Designing a minibinder against a PsbP C-terminal domain-containing protein

A glutamine stands on one of the target's helices, with several binder side chains gathered around it. The target is a PsbP C-terminal domain-containing protein from Gammaproteobacteria, possibly one domain of it, and the binder is a helical minibinder of 79 residues. Every structure here, and every rise or fall in binding, comes from computation and has not been checked by experiment.

The target sequence is: MRSILALLIVLYSISAQADPVKFDKYGFSIDMLDGNAGNAGAQVLQMYLPADNGFASNVNVLIQPYPGTLEDYKKLSDAQFAQLGLTIITSTISDGVLIFEYKGVVQGQNLHFYSKAIKNGNNFYLATATDSASNWSKNKGLLMKSVNSFKVP

The starting binder is: MSEEERLRRAREEAERALDALLEEALRSQPGASEERREAMRRFIERAKEAVRTMDFTPELIEAFVDRSELLLNFLFGPR

Backbone model:
Amino acid sequence: MRSILALLIVLYSISAQADPVKFDKYGFSIDMLDGNAGNAGAQVLQMYLPADNGFASNVNVLIQPYPGTLEDYKKLSDAQFAQLGLTIITSTISDGVLIFEYKGVVQGQNLHFYSKAIKNGNNFYLATATDSASNWSKNKGLLMKSVNSFKVP
Amino acid sequence: MSEEERLRRAREEAERALDALLEEALRSQPGASEERREAMRRFIERAKEAVRTMDFTPELIEAFVDRSELLLNFLFGPR
């Protein structure tokens, strides 16, 4: 089973652009892309701030099937941050919650990330804030408050 | 087989798999700039360094290689 979606969703967040995404409808349903590749996980939410200097700061939520421990998930994630040439600011497990903060250039953009990961059953649930490095000081209070409020039953 | 032997074999296999991924990525993009080719090489070299040095089980090494393949395709796939 492949466990890549947490990292890929972080990278997809950096692709988000321009105008705010509105959540005008809450009652939709769509079949999952399940099957041989269907264990890749799901991004279940993306929220944007208005674009500023060409980047829309955002928070997403990802659900990733993964039977490993928080410690295993952290080791994989730390290795991937290093592989991407990113600087790890924080990578810690406390009270059953994994917090990442990291930064660096991804696809030509200097970005700052803050994530909260929670294991529940055989799934990891991640909330991740993404912003440009230039906007991070301005937006981090709002972004981190949103991510820190993330809870799983 | 001992856990140390399993780890050593997993590392060797992972490095071979990563080298093969790089070769295919370069082969599939003969028109890529030298800057793009060097970025692909650095990405794979960083992956191999992680395989050699981080405190992984054989199972984590396999997961890491799978993640590296997907990430390579995302960042450096043909355009």
């Amino acid at each position: 089973m492949r466990s890549i979606l947490a990292l890929l969703i972080v990278l997809y967040s950096i692709s988000a652009q321009a105008d705010p995404v509105k959540f005008d409808k809450y009652g939709f349903s769509i079949d999952m892309l399940d099957g041989n590749a269907g264990n890749a996980g799901a991004q279940v939410l993306q929220m944007y701030l208005p674009a500023d200097n060409g980047f829309a700061s955002n928070v997403n939520v990802l659900i990733q099937p993964y039977p490993g421990t928080l410690e295993d998930y952290k080791k994989l994630s730390d290795a991937q941050f290093a592989q991407l040439g990113l600087t790890i600011i924080t990578s810690t497990i406390s009270d059953g919650v994994l917090i990442f903060e990291y930064k660096g250039v991804v696809q030509g953009q200097n970005l700052h990330f803050y994530s909260k990961a929670i294991k529940n059953g055989n799934n990891f649930y991640l909330a991740t804030a993404t912003d440009s490095a230039s906007n991070w000081s301005k937006n981090k209070g709002l972004l981190m408050k949103s991510v820190n409020s993330f809870k799983v039953p | 087989m001992s856990e140390e032997e399993r780890l050593r074999r997993a590392r060797e296999e992972a490095e071979r798999a990563l080298d093969a991924l790089l070769e295919e990525a370069l082969r599939s993009q003969p028109g890529a700039s030298e800057e793009r080719r060097e970025a692909m090489r650095r990405f794979i070299e960083r992956a191999k360094e992680a395989v050699r040095t981080m405190d992984f089980t054989p199972e984590l090494i396999e997961a890491f290689v799978d993640r590296s393949e997907l990430l390579l395709n995302f960042l450096f796939g043909p355009r």

That glutamine is the target's Q83. It meets the binder's F43, R46 and A47 from helix 2, and F64 and S68 from helix 3. The binder's loop between these helices lies against target K75 and A79, while helix 3 also covers target D72, L76, Q80 and L84. We compare each variant with the reference, the best design so far, and discard its edits unless it becomes the new reference.

Would F64L+E69N be a gain or a loss for binding to the target? A predicted loss. Binder F64 lies across target A79, Q80 and Q83, whereas E69, also in helix 3, has no lasting contact. The variant cannot be placed reliably on the target. Leucine may cover this patch less well than an aromatic ring, but we cannot separate the two edits.

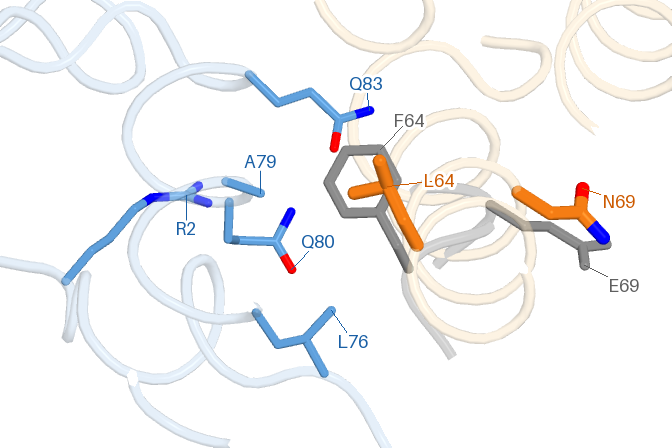
F64L+E69N near target A79, Q80 and Q83, with old side chains in gray, new ones in orange and target residues in blue. Each close-up shows one of several predicted models, with close polar atoms joined by dashes; the discussion ignores those that don't recur across predictions.

What happens to binding if we go with F43I+L71Y? It is predicted to weaken. In the reference, binder F43 rests against target Q83 and binder L71 against target L84. One edit removes a ring and the other adds one, and either could upset the fit. With no trustworthy pose for the variant, we cannot say which.

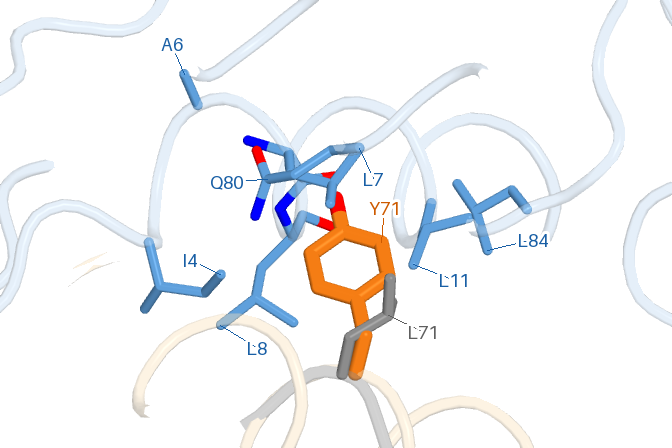
L71Y laid onto the earlier design's pose, near target L7, Q80 and L84.

Does binding survive A47G intact? Yes, and the prediction improves greatly. Binder A47, in helix 2, presses on target Q83, while glycine only grazes it, and neighboring binder R46 gains a contact with target G85. Glycine usually costs a helix some stability, but removing the methyl group may let this helix settle closer around the glutamine. This variant becomes the reference.

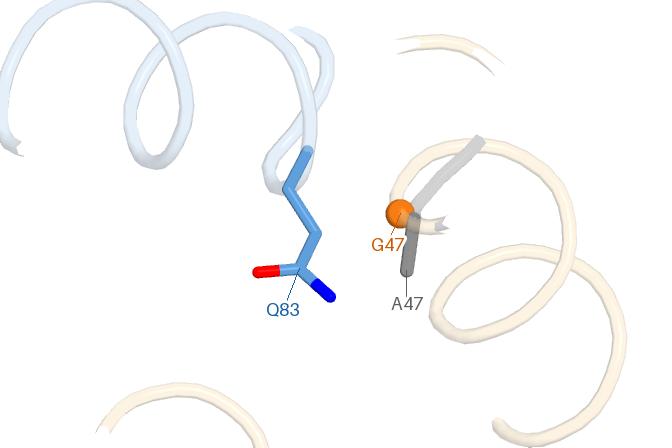
A47G beside target Q83.

Following R67M, how does the binder compare with the reference? It is expected to bind comparably. The binder's arginine in helix 3 lies along target L76 and Q80. Methionine keeps Q80 and trades L76 for A6 and L7, near the target's N-terminus, while binder L71 and F74 pick up target L7 and L11. A long uncharged chain seems to serve about as well as arginine, and the reference stays unchanged.

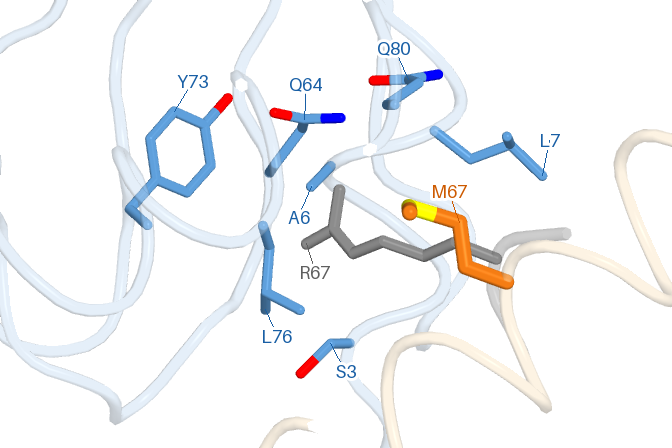
R67M among target A6, L7, L76 and Q80.

Is the effect of G47L on affinity enhancing, neutral or detrimental? Strongly detrimental, by prediction. Leucine puts a bulky branched chain where the binder's glycine just brushes target Q83, and no dependable binding arrangement emerges. Probably there is too little room between helix 2 and the glutamine.

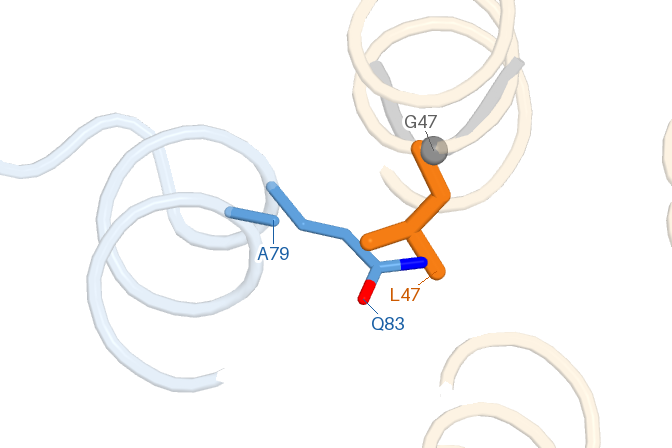
G47L laid onto the earlier design's pose, beside target A79 and Q83.

Would D55Y be a gain or a loss? A loss, as modelled. D55, in the binder's loop, holds target K75 through both a salt bridge and a backbone hydrogen bond. Tyrosine keeps neither and only skims the lysine. A neutral ring appears to be a poor substitute for a carboxylate facing a positive charge.

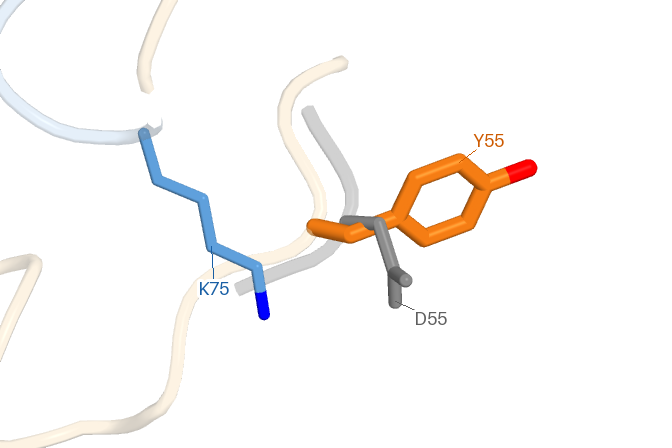
D55Y beside target K75.

What happens if we go with A63I+R67M? Predicted binding improves. At binder position 63, isoleucine meets target L76 as alanine does, but offers more hydrophobic surface. Binder M67 now touches target A6, L76 and Q80, although binder F64 gives up Q80. Since R67M alone changes little, the isoleucine likely supplies the gain, at least with methionine beside it. Both edits join A47G in the new reference.

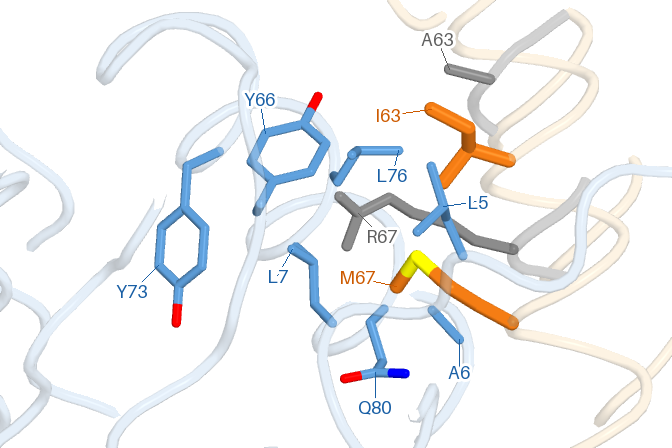
A63I+R67M near target A6, L76 and Q80.

Does binding survive D66Y+M67F intact? No, it is predicted to weaken. Binder D66 touches target R2, a natural partner for an acid, and tyrosine finds no stable contact in its place. Binder F67 keeps target A6 and Q80 and adds L5 and L8, but leaves L76, while binder F64 regains Q80. Losing either R2 or L76 could account for the decline.

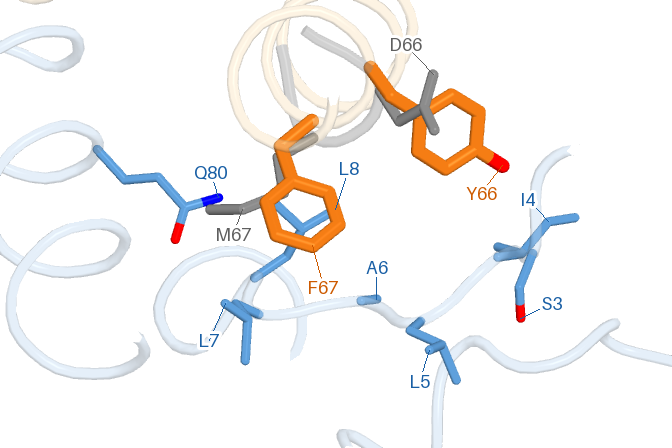
D66Y+M67F near target L5, A6, L8 and Q80.

Following L60V, how does the binder compare with the reference? It is predicted to bind far worse. L60, early in the binder's helix 3, nestles among target D72, K75 and L76. Valine keeps D72 and L76 but loses K75, and the binder shifts on the target. A shorter chain that branches next to the backbone seems unable to fill the same space.

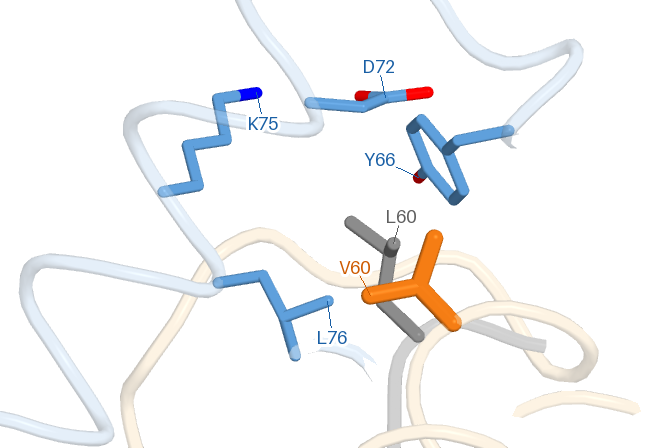
L60V among target D72, K75 and L76.

Is D55G+I63A enhancing, neutral or detrimental? Detrimental, in the computed comparison. Glycine at binder position 55 keeps the backbone hydrogen bond to target K75 but cannot form the salt bridge. Binder A63 still touches target L76, though binder M67 no longer does. Each edit removes something that earlier variants suggest is useful, so both may contribute.

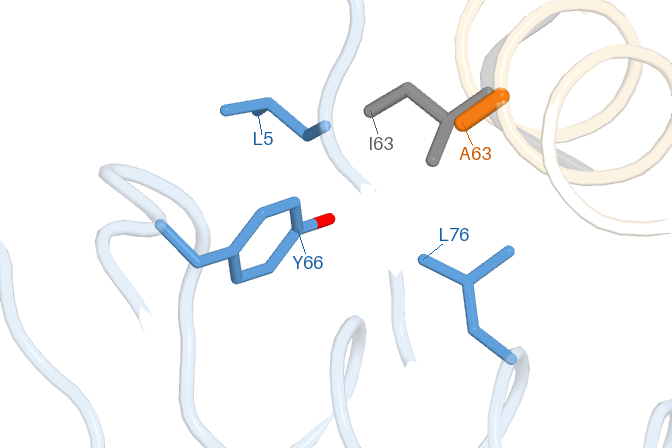
I63A near target L5, Y66 and L76.

Would D66L+L70M be a gain or a loss? A large predicted loss. In the reference, binder D66 meets target R2 and binder L70 lightly touches target A6. Neither replacement holds a consistent contact, the binder moves, and its L71 parts from target L84. This is another decline with the aspartate gone, although the second edit keeps us from blaming that alone.

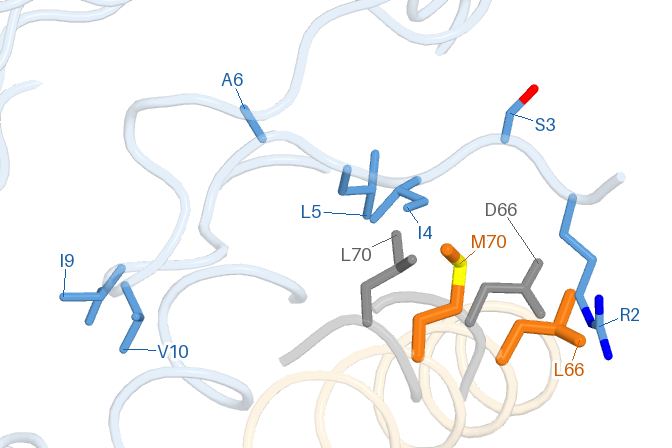
D66L+L70M near target R2, L5 and A6.

What happens if we go with L60M+L71Y? Binding is expected to get weaker. Binder M60 retains target D72, K75 and L76. Binder Y71 keeps target Q80 and L84, adds L8, V10 and L11, and hydrogen bonds to the backbone of L7. Binder I63 also gains target L5 and Y66, while binder M67 loses L76. These mostly added contacts do not explain the result, and they remind us that a busier interface need not score as a better one.

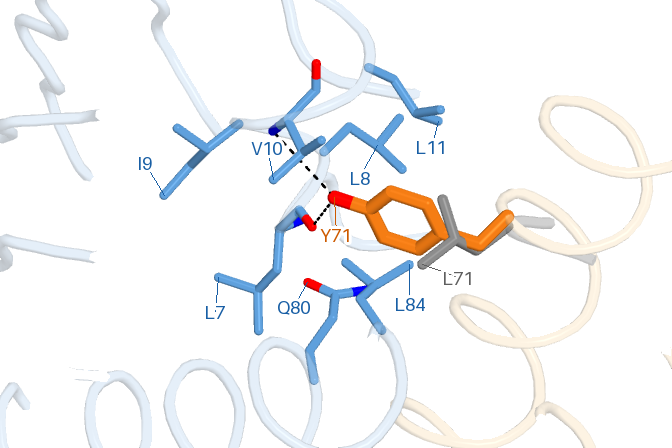
L71Y among target L7, L8, V10, L11, Q80 and L84.

Does binding survive G47Y+L60K intact? No, the prediction falls sharply, and the variant has no reliable placement. Tyrosine brings a large ring to the binder's close approach to target Q83. Lysine at binder position 60 could in principle pair with target D72, but it also brings positive charge toward target K75 and hydrophobic L76. Either edit might be enough.

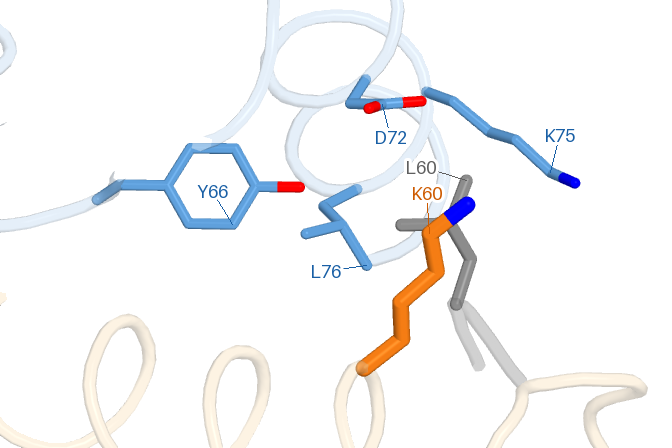
L60K near target D72, K75 and L76.

Following M54A+L60I, how does the binder compare with the reference? Its modelled binding is far worse. M54, in the binder's loop, lies against target D78 and A79, and alanine keeps hold of neither. Binder I60 touches target Y66 and L76, giving up D72 and K75. Binder D55 loses its backbone bond to K75 and binder L71 loses target Q80, while binder F64 gains L76 and Q80. The grip around the loop seems to loosen, with either edit a possible cause.

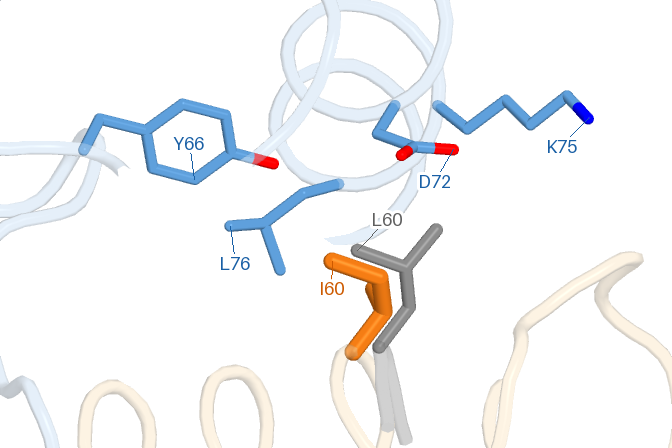
L60I, in the variant with M54A, near target Y66, D72, K75 and L76.

Is L60I by itself enhancing, neutral or detrimental? It is predicted to be strongly detrimental. The binder's isoleucine keeps target D72 and L76 and adds Y66, but misses K75. Binder F64 again gains L76 and Q80, while in helix 2, F43 loses target L84 and R46 loses target G85. Isoleucine is the same size as leucine, so shape appears to matter. This edit suffices for a large drop, which leaves the cost of M54A unknown.

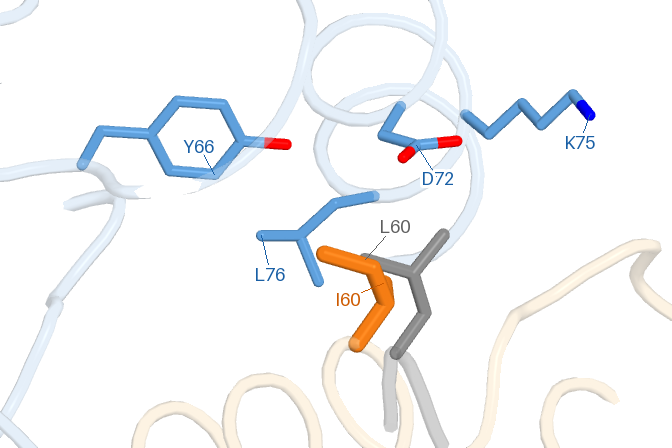
L60I alone among target Y66, D72, K75 and L76.

Would M54Y+F56D be a gain or a loss? A heavy loss, as computed. In the binder's loop, M54 covers target D78 and A79, and F56 covers target K75 and A79. The variant yields no pose we can trust. Replacing the phenyl ring with an acid near target D72 and D78 could cost packing and add repulsion, but the tyrosine may also fit badly.

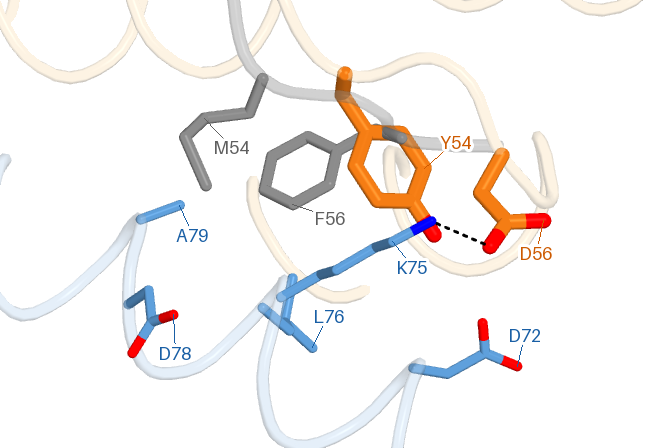
M54Y+F56D near target D72, K75, D78 and A79.

What happens if we go with L60Y? Predicted binding gets much weaker. The binder's tyrosine touches target Y66 and D72 and hydrogen bonds to D72, but abandons K75 and L76. Farther away, binder F74 gains target I14. The new polar bond apparently cannot repay the loss of leucine's snug fit.

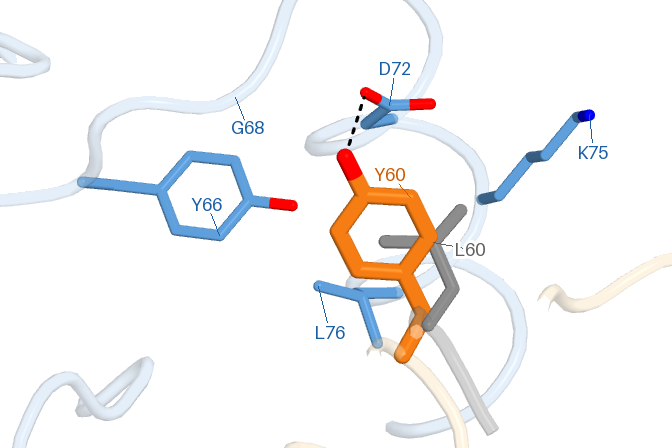
L60Y near target Y66, D72, K75 and L76.

Does binding survive S68D intact? No, it is expected to weaken greatly. Binder S68, in helix 3, hydrogen bonds to target Q83. Aspartate also makes such a bond and presses against the glutamine, so the contacts alone do not explain the drop. One possibility is the cost of taking a charged group out of water with only a neutral partner to meet it.

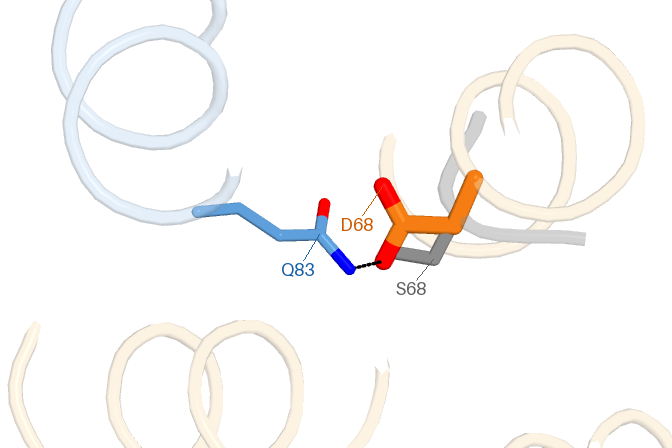
S68D beside target Q83.

Following G47A, how does the binder compare with the reference? It is predicted to bind worse. The restored methyl group bears on target Q83 again, and binder L70 gains target I4. This agrees with the other variants at binder position 47, where even alanine seems to crowd the glutamine and larger residues fare worse still.

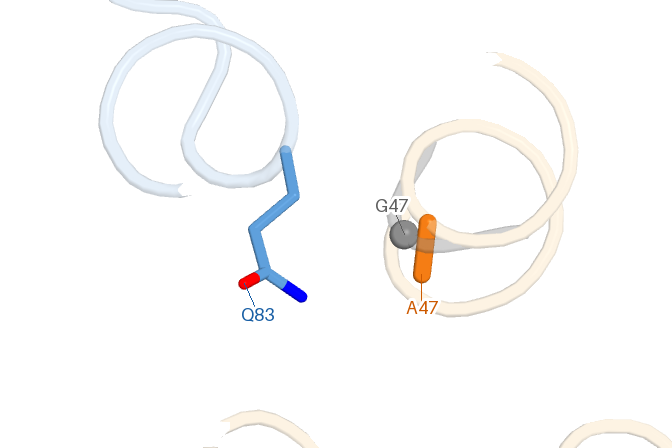
G47A beside target Q83.

The best design overall carries A47G+A63I+R67M. It is predicted to bind far better than the starting binder, and its interface is modelled with confidence.

Its sequence is: MSEEERLRRAREEAERALDALLEEALRSQPGASEERREAMRRFIERGKEAVRTMDFTPELIEIFVDMSELLLNFLFGPR

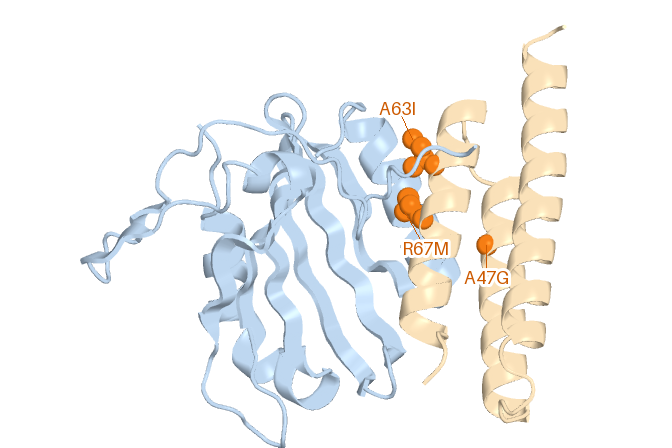
The final complex, with the target in pale blue, the binder in pale orange and the side chains that differ from the start as orange spheres.

So what does this target want from a binder? Around target Q83, the predictions favor glycine at binder position 47, apparently to leave room, and a small neutral hydrogen-bonding serine at 68. Binder F43, R46 and F64 complete that surround, with L71 against target L84, though none of these is changed on its own.

Among target D72, K75 and L76, the predictions favor leucine at binder position 60 and an aspartate at 55 to pair with the lysine. Over target L76 they favor isoleucine at 63 together with methionine at 67, a position where arginine does about as well when 63 is alanine. Binder M54 and F56 against target A79, and binder D66 near target R2, also look worth keeping, although that evidence comes only from paired edits.

The predictions argue against any side chain at binder position 47, against valine, isoleucine or tyrosine at 60, against an acid at 68 and against giving up the charge at 55. They offer no reward for adding aromatic rings toward the target's N-terminal stretch. What they favor is a close fit to the helical face that runs from target D72 to L84.